# Fitting an antibody to a helix-and-loop site on an SHSP domain protein

How can a binder cover a surface where hydrophobic side chains sit among positive and negative charges? Burying the former is favorable, but stripping water from the latter has a cost. This site, built from helices and a loop, belongs to an SHSP domain-containing protein from Actinomycetota.

Target sequence: MMADGFNPQEMIDRFRERAEAVKKRNLPAVGGEERRLFIEQAERDFMDFSIISDASATLENGILTLSIDLRPPDSQSGEQG

Starting antibody Fv: VH: QVQLVQSGAEVKKPGSSVKVSCKASGGIFSNYIISWVRQAPGQGLEWMGWIEVYSDYTNYAQKFQGRVIITADESSNTAYMELNSLKSEDTAVYYCAKDYFDPDNIIQYLDGEGFDIWGQGTMVTVSS VL: DIVLTQTPLSLPVSLGDQASISCRSSQSLLNVFGDNLLHWYLQKPGQSPKLLIYKASNRFSGVPDRFSGSGSGTDFTLKISRVEAEDLGVYFCSQYDYDTPVTFGAGTKLELK

Predicted structure:
Amino acid sequence: MMADGFNPQEMIDRFRERAEAVKKRNLPAVGGEERRLFIEQAERDFMDFSIISDASATLENGILTLSIDLRPPDSQSGEQG
Amino acid sequence: QVQLVQSGAEVKKPGSSVKVSCKASGGIFSNYIISWVRQAPGQGLEWMGWIEVYSDYTNYAQKFQGRVIITADESSNTAYMELNSLKSEDTAVYYCAKDYFDPDNIIQYLDGEGFDIWGQGTMVTVSS
Amino acid sequence: DIVLTQTPLSLPVSLGDQASISCRSSQSLLNVFGDNLLHWYLQKPGQSPKLLIYKASNRFSGVPDRFSGSGSGTDFTLKISRVEAEDLGVYFCSQYDYDTPVTFGAGTKLELK
């Protein structure tokens, strides 16, 4: 049911769209600490959505697996050396 | 065309205060962030603080905290910088400068384009 | 506060020379969105500073294409491909983010030999 018609790459692409949408949020008419916290929330959202948008996905037997490699690029490209 | 026009030169004694004005024309004043930057003779640029006209929020450089007051008056499209307890070391040209931001677009605020318009400068001389 | 170190402090040139000015930051100026929040200004003798380059590499409106900015993170460069008389003056790099103090480099004086 949930796996039927579900495309993991389309979900991942929507997270990329969400990341880009963070940049277009309206600033609330507040200042100081309250605005700083709003901006920090936007930065966190952008990072979280961007991380998910870089996932590798598999869907097998109704199990969705998302793999996200957070290693520095040097570590990823250098297998064991 | 946006312009920032500052009040004229001032000669002050140590221990007194100075209040410099910065009148904006053109654009939407409430969307401005107005910074005050000073330059002692033959020296570099030193940021003093800013005001976000939209919210009246101020942010001051640590060096000037407690001595500087930055305000804005939307009815006259004018920002002010008041520096108290003047010393000879405060002799400088004082500039106002604006940053652009769009309150309906967070990236414009987070991603400021630098100070695109500067006032002509106000010489403040502190001497006994 | 973020310290910006400019080199050289004085750059004598002949008209037509290429000029290169460095700005090094005490910490990365790259934000979460991928922009480098470093800006370049020119202050001509007797004038207010004017914006040349914003966010490391973007020329401000009306700035000739002989000016270019480059760099990322902590190391930034302003280049002038062919110096003209109107380019003489003091160049400043500057940085700020939404809640940090604005800081400037000490300046680089571009002057005739």

Binder residues are labelled HC (heavy chain) or LC (light chain), and residues without a label are the target's. Numbering is sequential along each chain. All structures and outcomes here are a structural model's predictions, plausible but unverified by experiment.

Initially, CDR-H3 lies along the stretch from K23 to L27 and reaches F38 and I39. CDR-H2 sits by A29, G31 and R35, while the light chain meets K23, I39, E43 and F46.

## 1. HC N105A and LC F33N

Predicted binding by the HC N105A, LC F33N variant trails that of the running best, here the starting design. HC N105 only grazes K23, K24 and R25, whereas LC F33 rests against K23, E43 and F46. The candidate has no reliable pose. Losing the aromatic ring is the likelier cause, though the mutations are not separated.

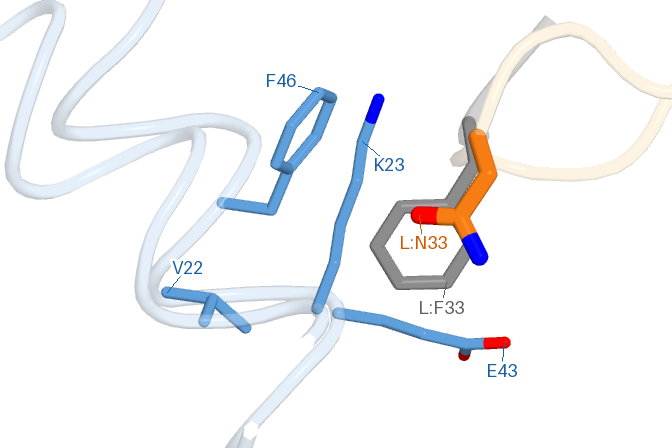
LC F33N, overlaid on the earlier pose near V22, K23, E43 and F46, with the old side chain gray, the new one orange and target residues blue. In every panel, a dashed line is a polar contact in that particular model; only those that persist from model to model count as bonds in the text.

## 2. HC E52K and HC S55N

Together, HC E52K and HC S55N weaken predicted binding. In CDR-H2, HC E52 forms a salt bridge with R35, and HC S55 brushes V30 and R35. No dependable pose emerges, but lysine would replace attraction to R35 with repulsion, a plausible reason for the loss.

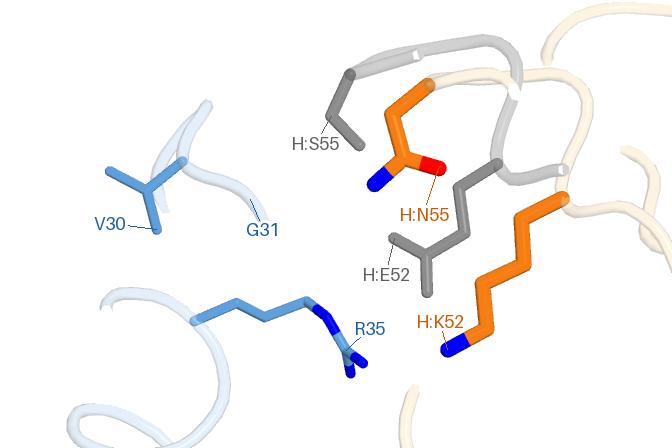
HC E52K and HC S55N with V30, G31 and R35.

## 3. HC L110H and LC F33V

Relative to the running best, HC L110H with LC F33V makes the modelled interaction weaker. HC L110 originally covers I39, and histidine is a more polar partner for it. Valine offers less surface than LC F33 to K23, E43 and F46. With the pose uncertain, either change could be responsible.

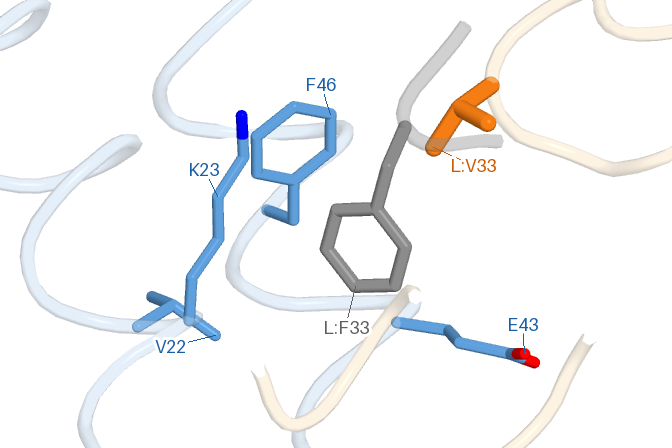
LC F33V with V22, K23, E43 and F46.

## 4. HC I106L and HC I107Y

In the HC I106L, HC I107Y variant, the predicted bond with the target is stronger than in the running best. HC L106 keeps the backbone hydrogen bond to R25 and adds one to K23. It still nestles against R25 and F38, though no longer against K23 and L27. HC Y107 preserves the isoleucine's backbone bond and packing with K23. The pair may seat CDR-H3 better, and both mutations carry forward.

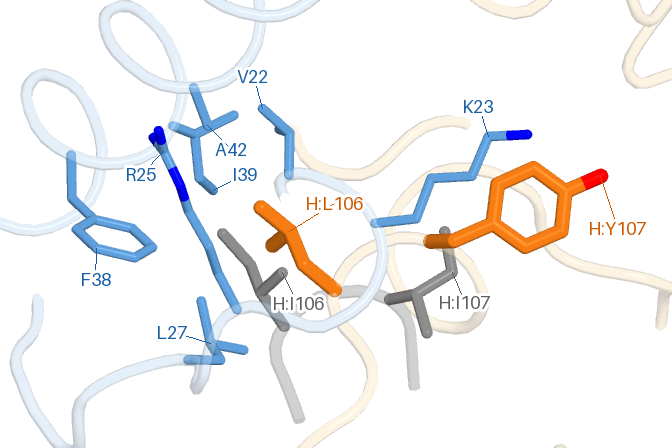
HC I106L and HC I107Y among V22, K23, R25, L27, F38, I39 and A42.

## 5. HC D99Q and LC F60A

Take the HC D99Q, LC F60A variant versus the running best: the variant is predicted to bind tighter. Neither position, in CDR-H3 and CDR-L2 respectively, touches the target steadily before or after, so contacts do not explain the gain. Both mutations are kept.

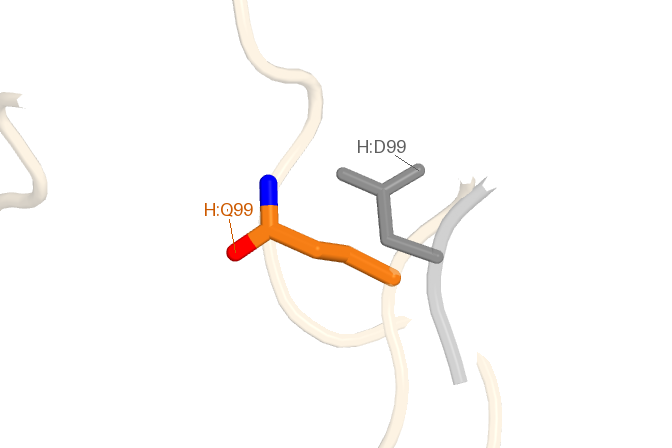
HC D99Q, with no target residue near enough to draw.

## 6. HC E52Y and HC F101N

Binding after HC E52Y and HC F101N is greatly reduced, according to the prediction. Tyrosine cannot reproduce the salt bridge from HC E52 to R35, and asparagine is a poor substitute for the HC F101 ring lying against L27. Both losses may matter, but the candidate cannot be placed with confidence.

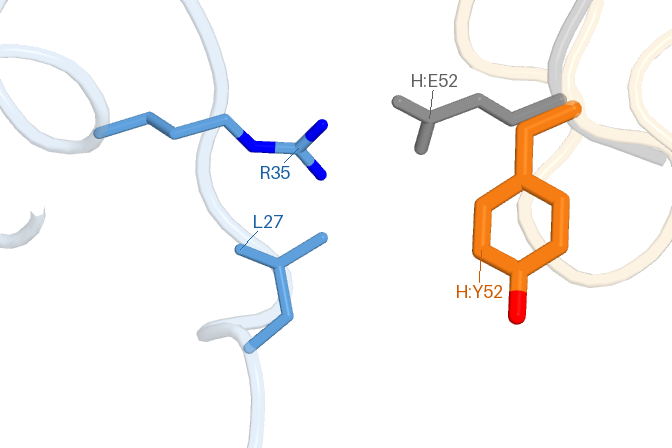
HC E52Y, overlaid on the earlier pose, with L27 and R35.

## 7. HC D111S

Computed binding by the HC D111S variant surpasses that of the running best. Neither aspartate nor serine makes a lasting target contact from this CDR-H3 position. Removing the charge might help indirectly, but the contacts offer no explanation. This candidate becomes the running best.

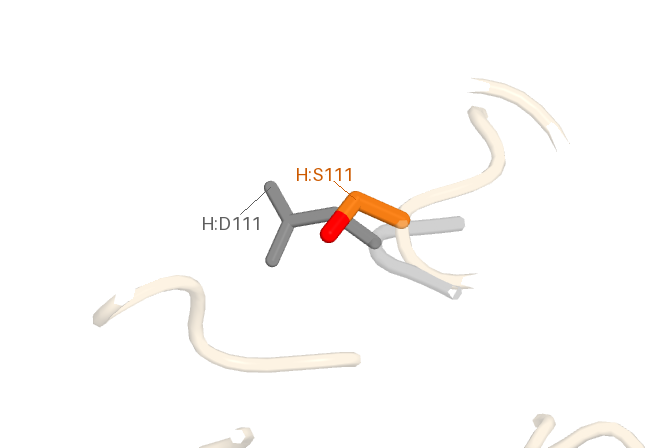
HC D111S, with no target residue within drawing range.

## 8. HC N105M

HC N105M has essentially no effect on predicted binding. Asparagine skims K23 and R25, while the longer methionine leans on K24. Meanwhile, HC Y57 loses its packing with G32, and HC D104 with N26. These changes may cancel, and the mutation is not adopted.

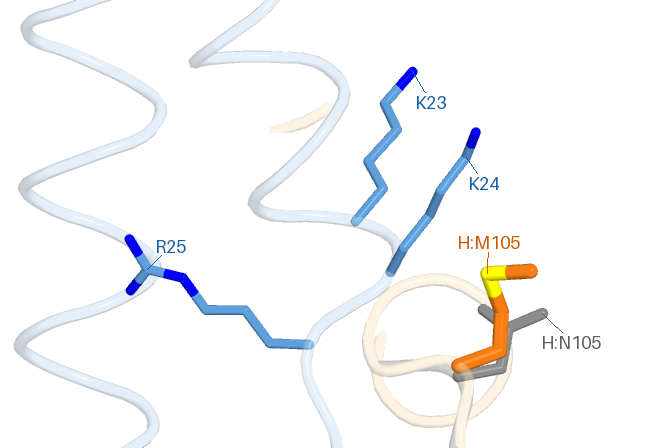
HC N105M with K23, K24 and R25.

## 9. HC Y107N and LC F33W

Relative to the running best, HC Y107N with LC F33W makes the predicted interaction far weaker. HC N107 retains the backbone bond and packing with K23. LC W33 adds V22 and E43 to the phenylalanine's current partners, K23 and F46, while HC D104 leaves N26. The contacts do little to explain so large a drop, and touching more residues need not mean fitting better. Both mutations are discarded.

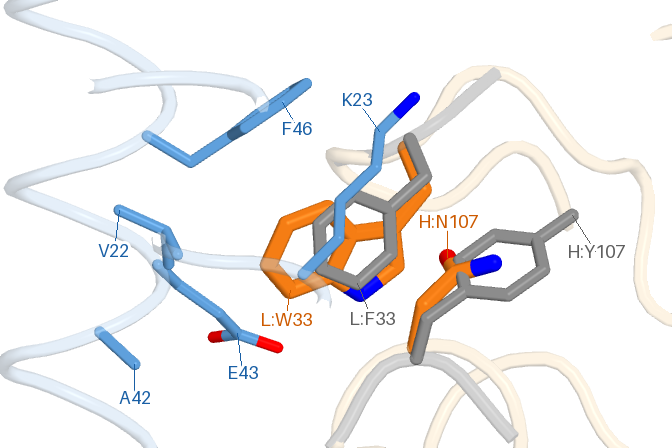
LC F33W and HC Y107N with V22, K23, A42, E43 and F46.

## 10. HC Y109E and LC F33I

In the HC Y109E, LC F33I variant, the modelled bond with the target is much weaker than in the running best. Both new residues keep their predecessors' neighbors, but HC E109 puts a carboxylate against hydrophobic L27 and I39, probably at a desolvation cost. HC L110 also slips from I39 to E43, and HC Y57 loses its hydrogen bond to the G32 backbone. LC I33 may share the blame, and neither mutation stays.

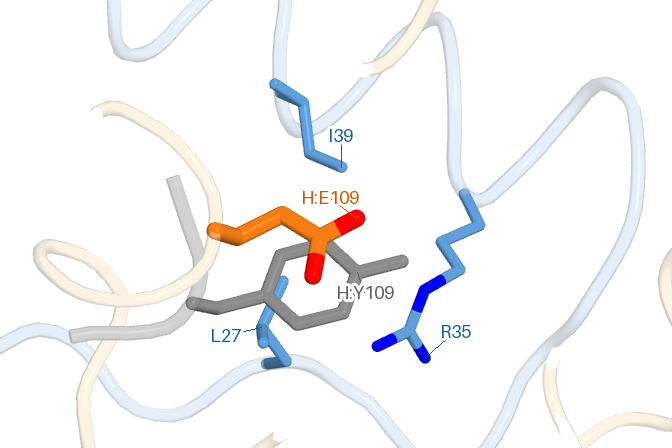
HC Y109E with L27, R35 and I39.

## 11. HC N105V

Take the HC N105V variant versus the running best: they are expected to bind about the same. Valine, like asparagine, only just reaches K23 and R25, and HC Y57 loses contact with G32. Together with methionine, this suggests a tolerant position at the interface's edge. Asparagine stays.

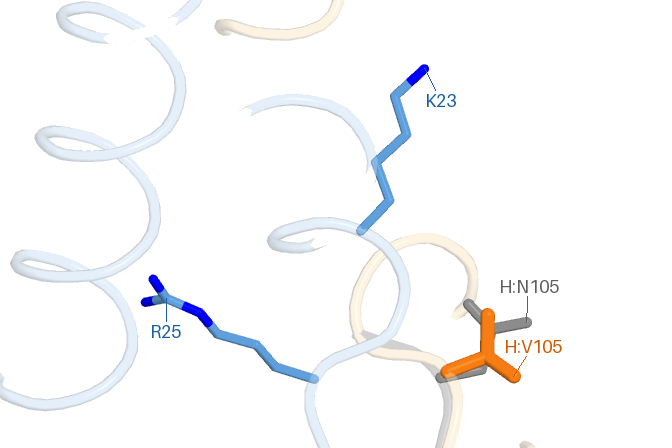
HC N105V with K23 and R25.

## 12. HC Y54H and LC F33Y

Predicted binding after HC Y54H and LC F33Y: reduced. HC position 54 has no steady contact with either side chain, and LC Y33 still meets K23 and F46. LC D99 gains a salt bridge with R36, while HC Y57 loses its packing with G32. These shifts do not clearly explain the decline, and the running best stands.

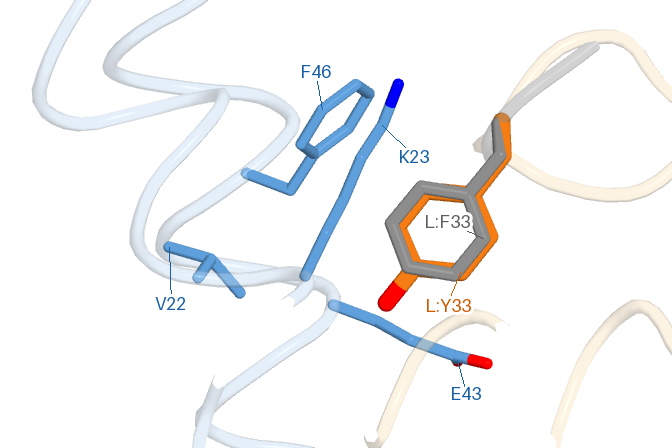
LC F33Y with V22, K23, E43 and F46.

## 13. HC L106G

Modelled binding by the HC L106G variant falls far behind that of the running best. In the running best, leucine contacts R25, L27 and F38, and its backbone bonds to K23 and R25. Glycine keeps only glancing contacts, and the pose shifts. HC F101 and HC P103 lose their hold on L27, and new CDR-H2 contacts with A29 and R35 do not compensate. This isolated mutation suggests that the leucine anchors the loop, through both its bulk and its more restricted backbone, so it stays.

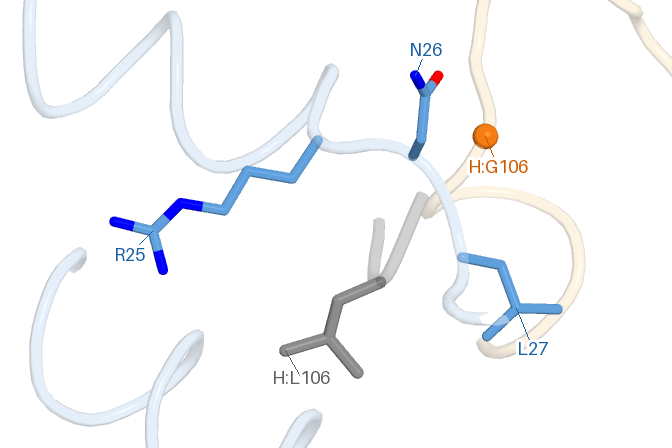
HC L106G with R25, N26 and L27, the old binder overlaid on the new pose.

## 14. LC Y98D

LC Y98D leaves predicted binding about where it was. In CDR-L3, aspartate keeps the tyrosine's contact with I39 but brings a negative charge near E43. HC Y57 trades G32 for R35, and HC D104 leaves N26. The ring appears dispensable, though nothing is gained and the mutation is not kept.

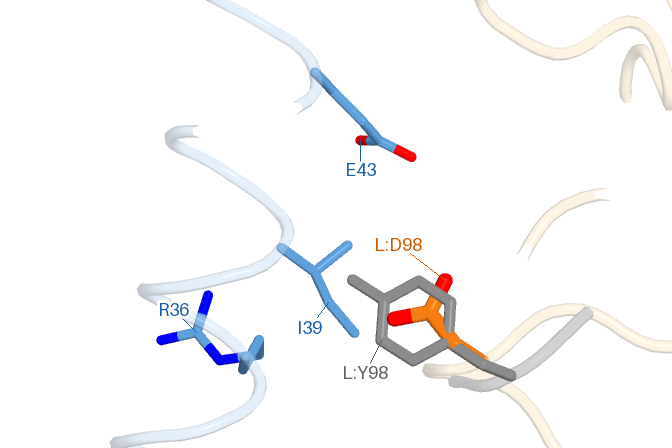
LC Y98D with R36, I39 and E43.

## 15. HC P103I and HC Q108R

Relative to the running best, HC P103I with HC Q108R makes the computed interaction neither stronger nor weaker. HC I103 preserves proline's backbone hydrogen bond with L27 and adds packing there, as HC F101 loses its own. One hydrophobic contact may simply replace another. HC position 108 has no steady partner either way, and the running best is unchanged.

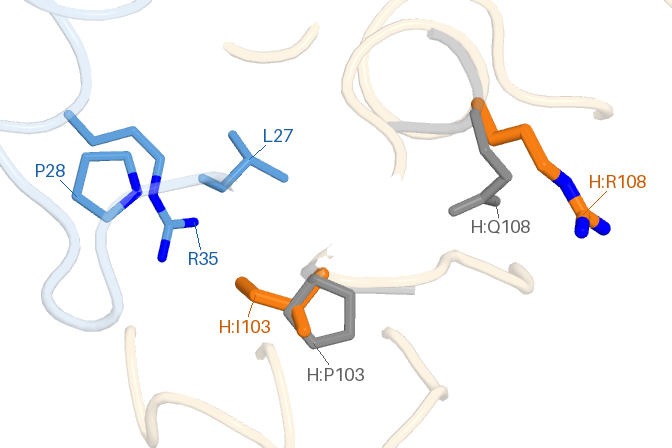
HC P103I and HC Q108R with L27, P28 and R35.

## 16. HC P103L and LC V32D

In the HC P103L, LC V32D variant, the predicted bond with the target is weaker than in the running best. HC L103 keeps the backbone bond to L27 and reaches A29. LC D32 gives up valine's packing with E43, F46 and M47 and sets its charge near E43. Since LC Y98D tolerates a similar charge, lost packing is a likely contributor, though the pair is not separated. Neither mutation carries forward.

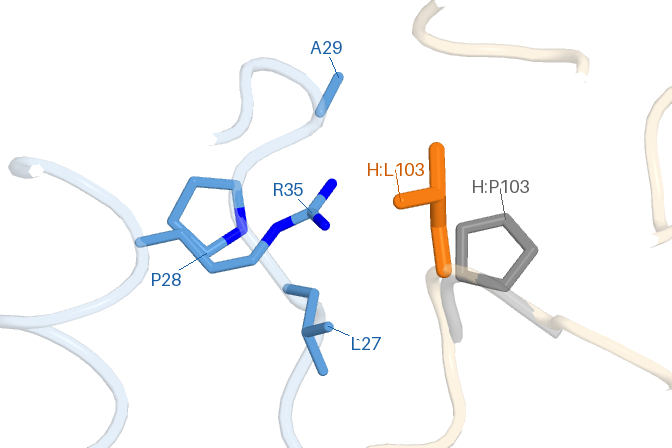
HC P103L with L27, P28, A29 and R35.

## 17. HC D104L and LC F33P

Take the HC D104L, LC F33P variant versus the running best: the variant is predicted to bind far more weakly. HC L104 still touches N26, but LC P33 loses K23 and scarcely reaches F46. HC L110 also leaves I39, and HC Y57 loses its hydrogen bond to G32. Proline removes the ring and may distort CDR-L1, although a cost from HC D104L cannot be excluded.

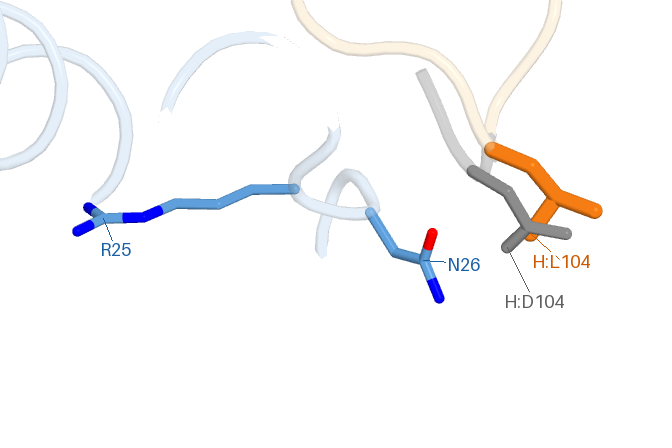
HC D104L with R25 and N26.

## What this target wants from a binder

The overall best is candidate 7, carrying HC D99Q, I106L, I107Y and D111S with LC F60A. Its predicted binding is far better than the starting design's, and its modelled interface is moderately confident.

Final design: VH: QVQLVQSGAEVKKPGSSVKVSCKASGGIFSNYIISWVRQAPGQGLEWMGWIEVYSDYTNYAQKFQGRVIITADESSNTAYMELNSLKSEDTAVYYCAKQYFDPDNLYQYLSGEGFDIWGQGTMVTVSS VL: DIVLTQTPLSLPVSLGDQASISCRSSQSLLNVFGDNLLHWYLQKPGQSPKLLIYKASNRASGVPDRFSGSGSGTDFTLKISRVEAEDLGVYFCSQYDYDTPVTFGAGTKLELK

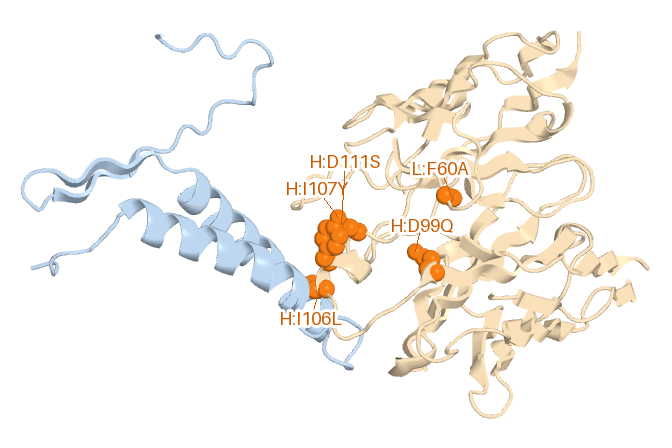
The final complex, with the target pale blue, the binder pale orange and side chains that differ from the start as orange spheres.

The predictions favor a CDR-H3 whose backbone, at HC positions 103, 106 and 107, hydrogen-bonds to K23, R25 and L27. The clearest side-chain preference is for a hydrophobic anchor such as leucine at HC 106, against L27 and F38, here paired with tyrosine at HC 107. HC F101, Y109 and L110 extend the nonpolar cover over L27 and I39.

On the flanks, they favor an acid at HC 52 facing R35, a small hydrophobic residue at LC 32 by F46 and M47, and phenylalanine at LC 33 against K23 and F46. Every candidate replacing that phenylalanine fares worse, although, as at HC 52 and LC 32, each carries a second mutation. HC 105 and LC 98 tolerate the changes tried, and serine is preferred to aspartate at HC 111, outside the contacts.

The changes to avoid, by these predictions, are glycine at the anchor and, less certainly, loss of the R35 salt bridge or charged groups in place of hydrophobic packing at HC 109 and LC 32.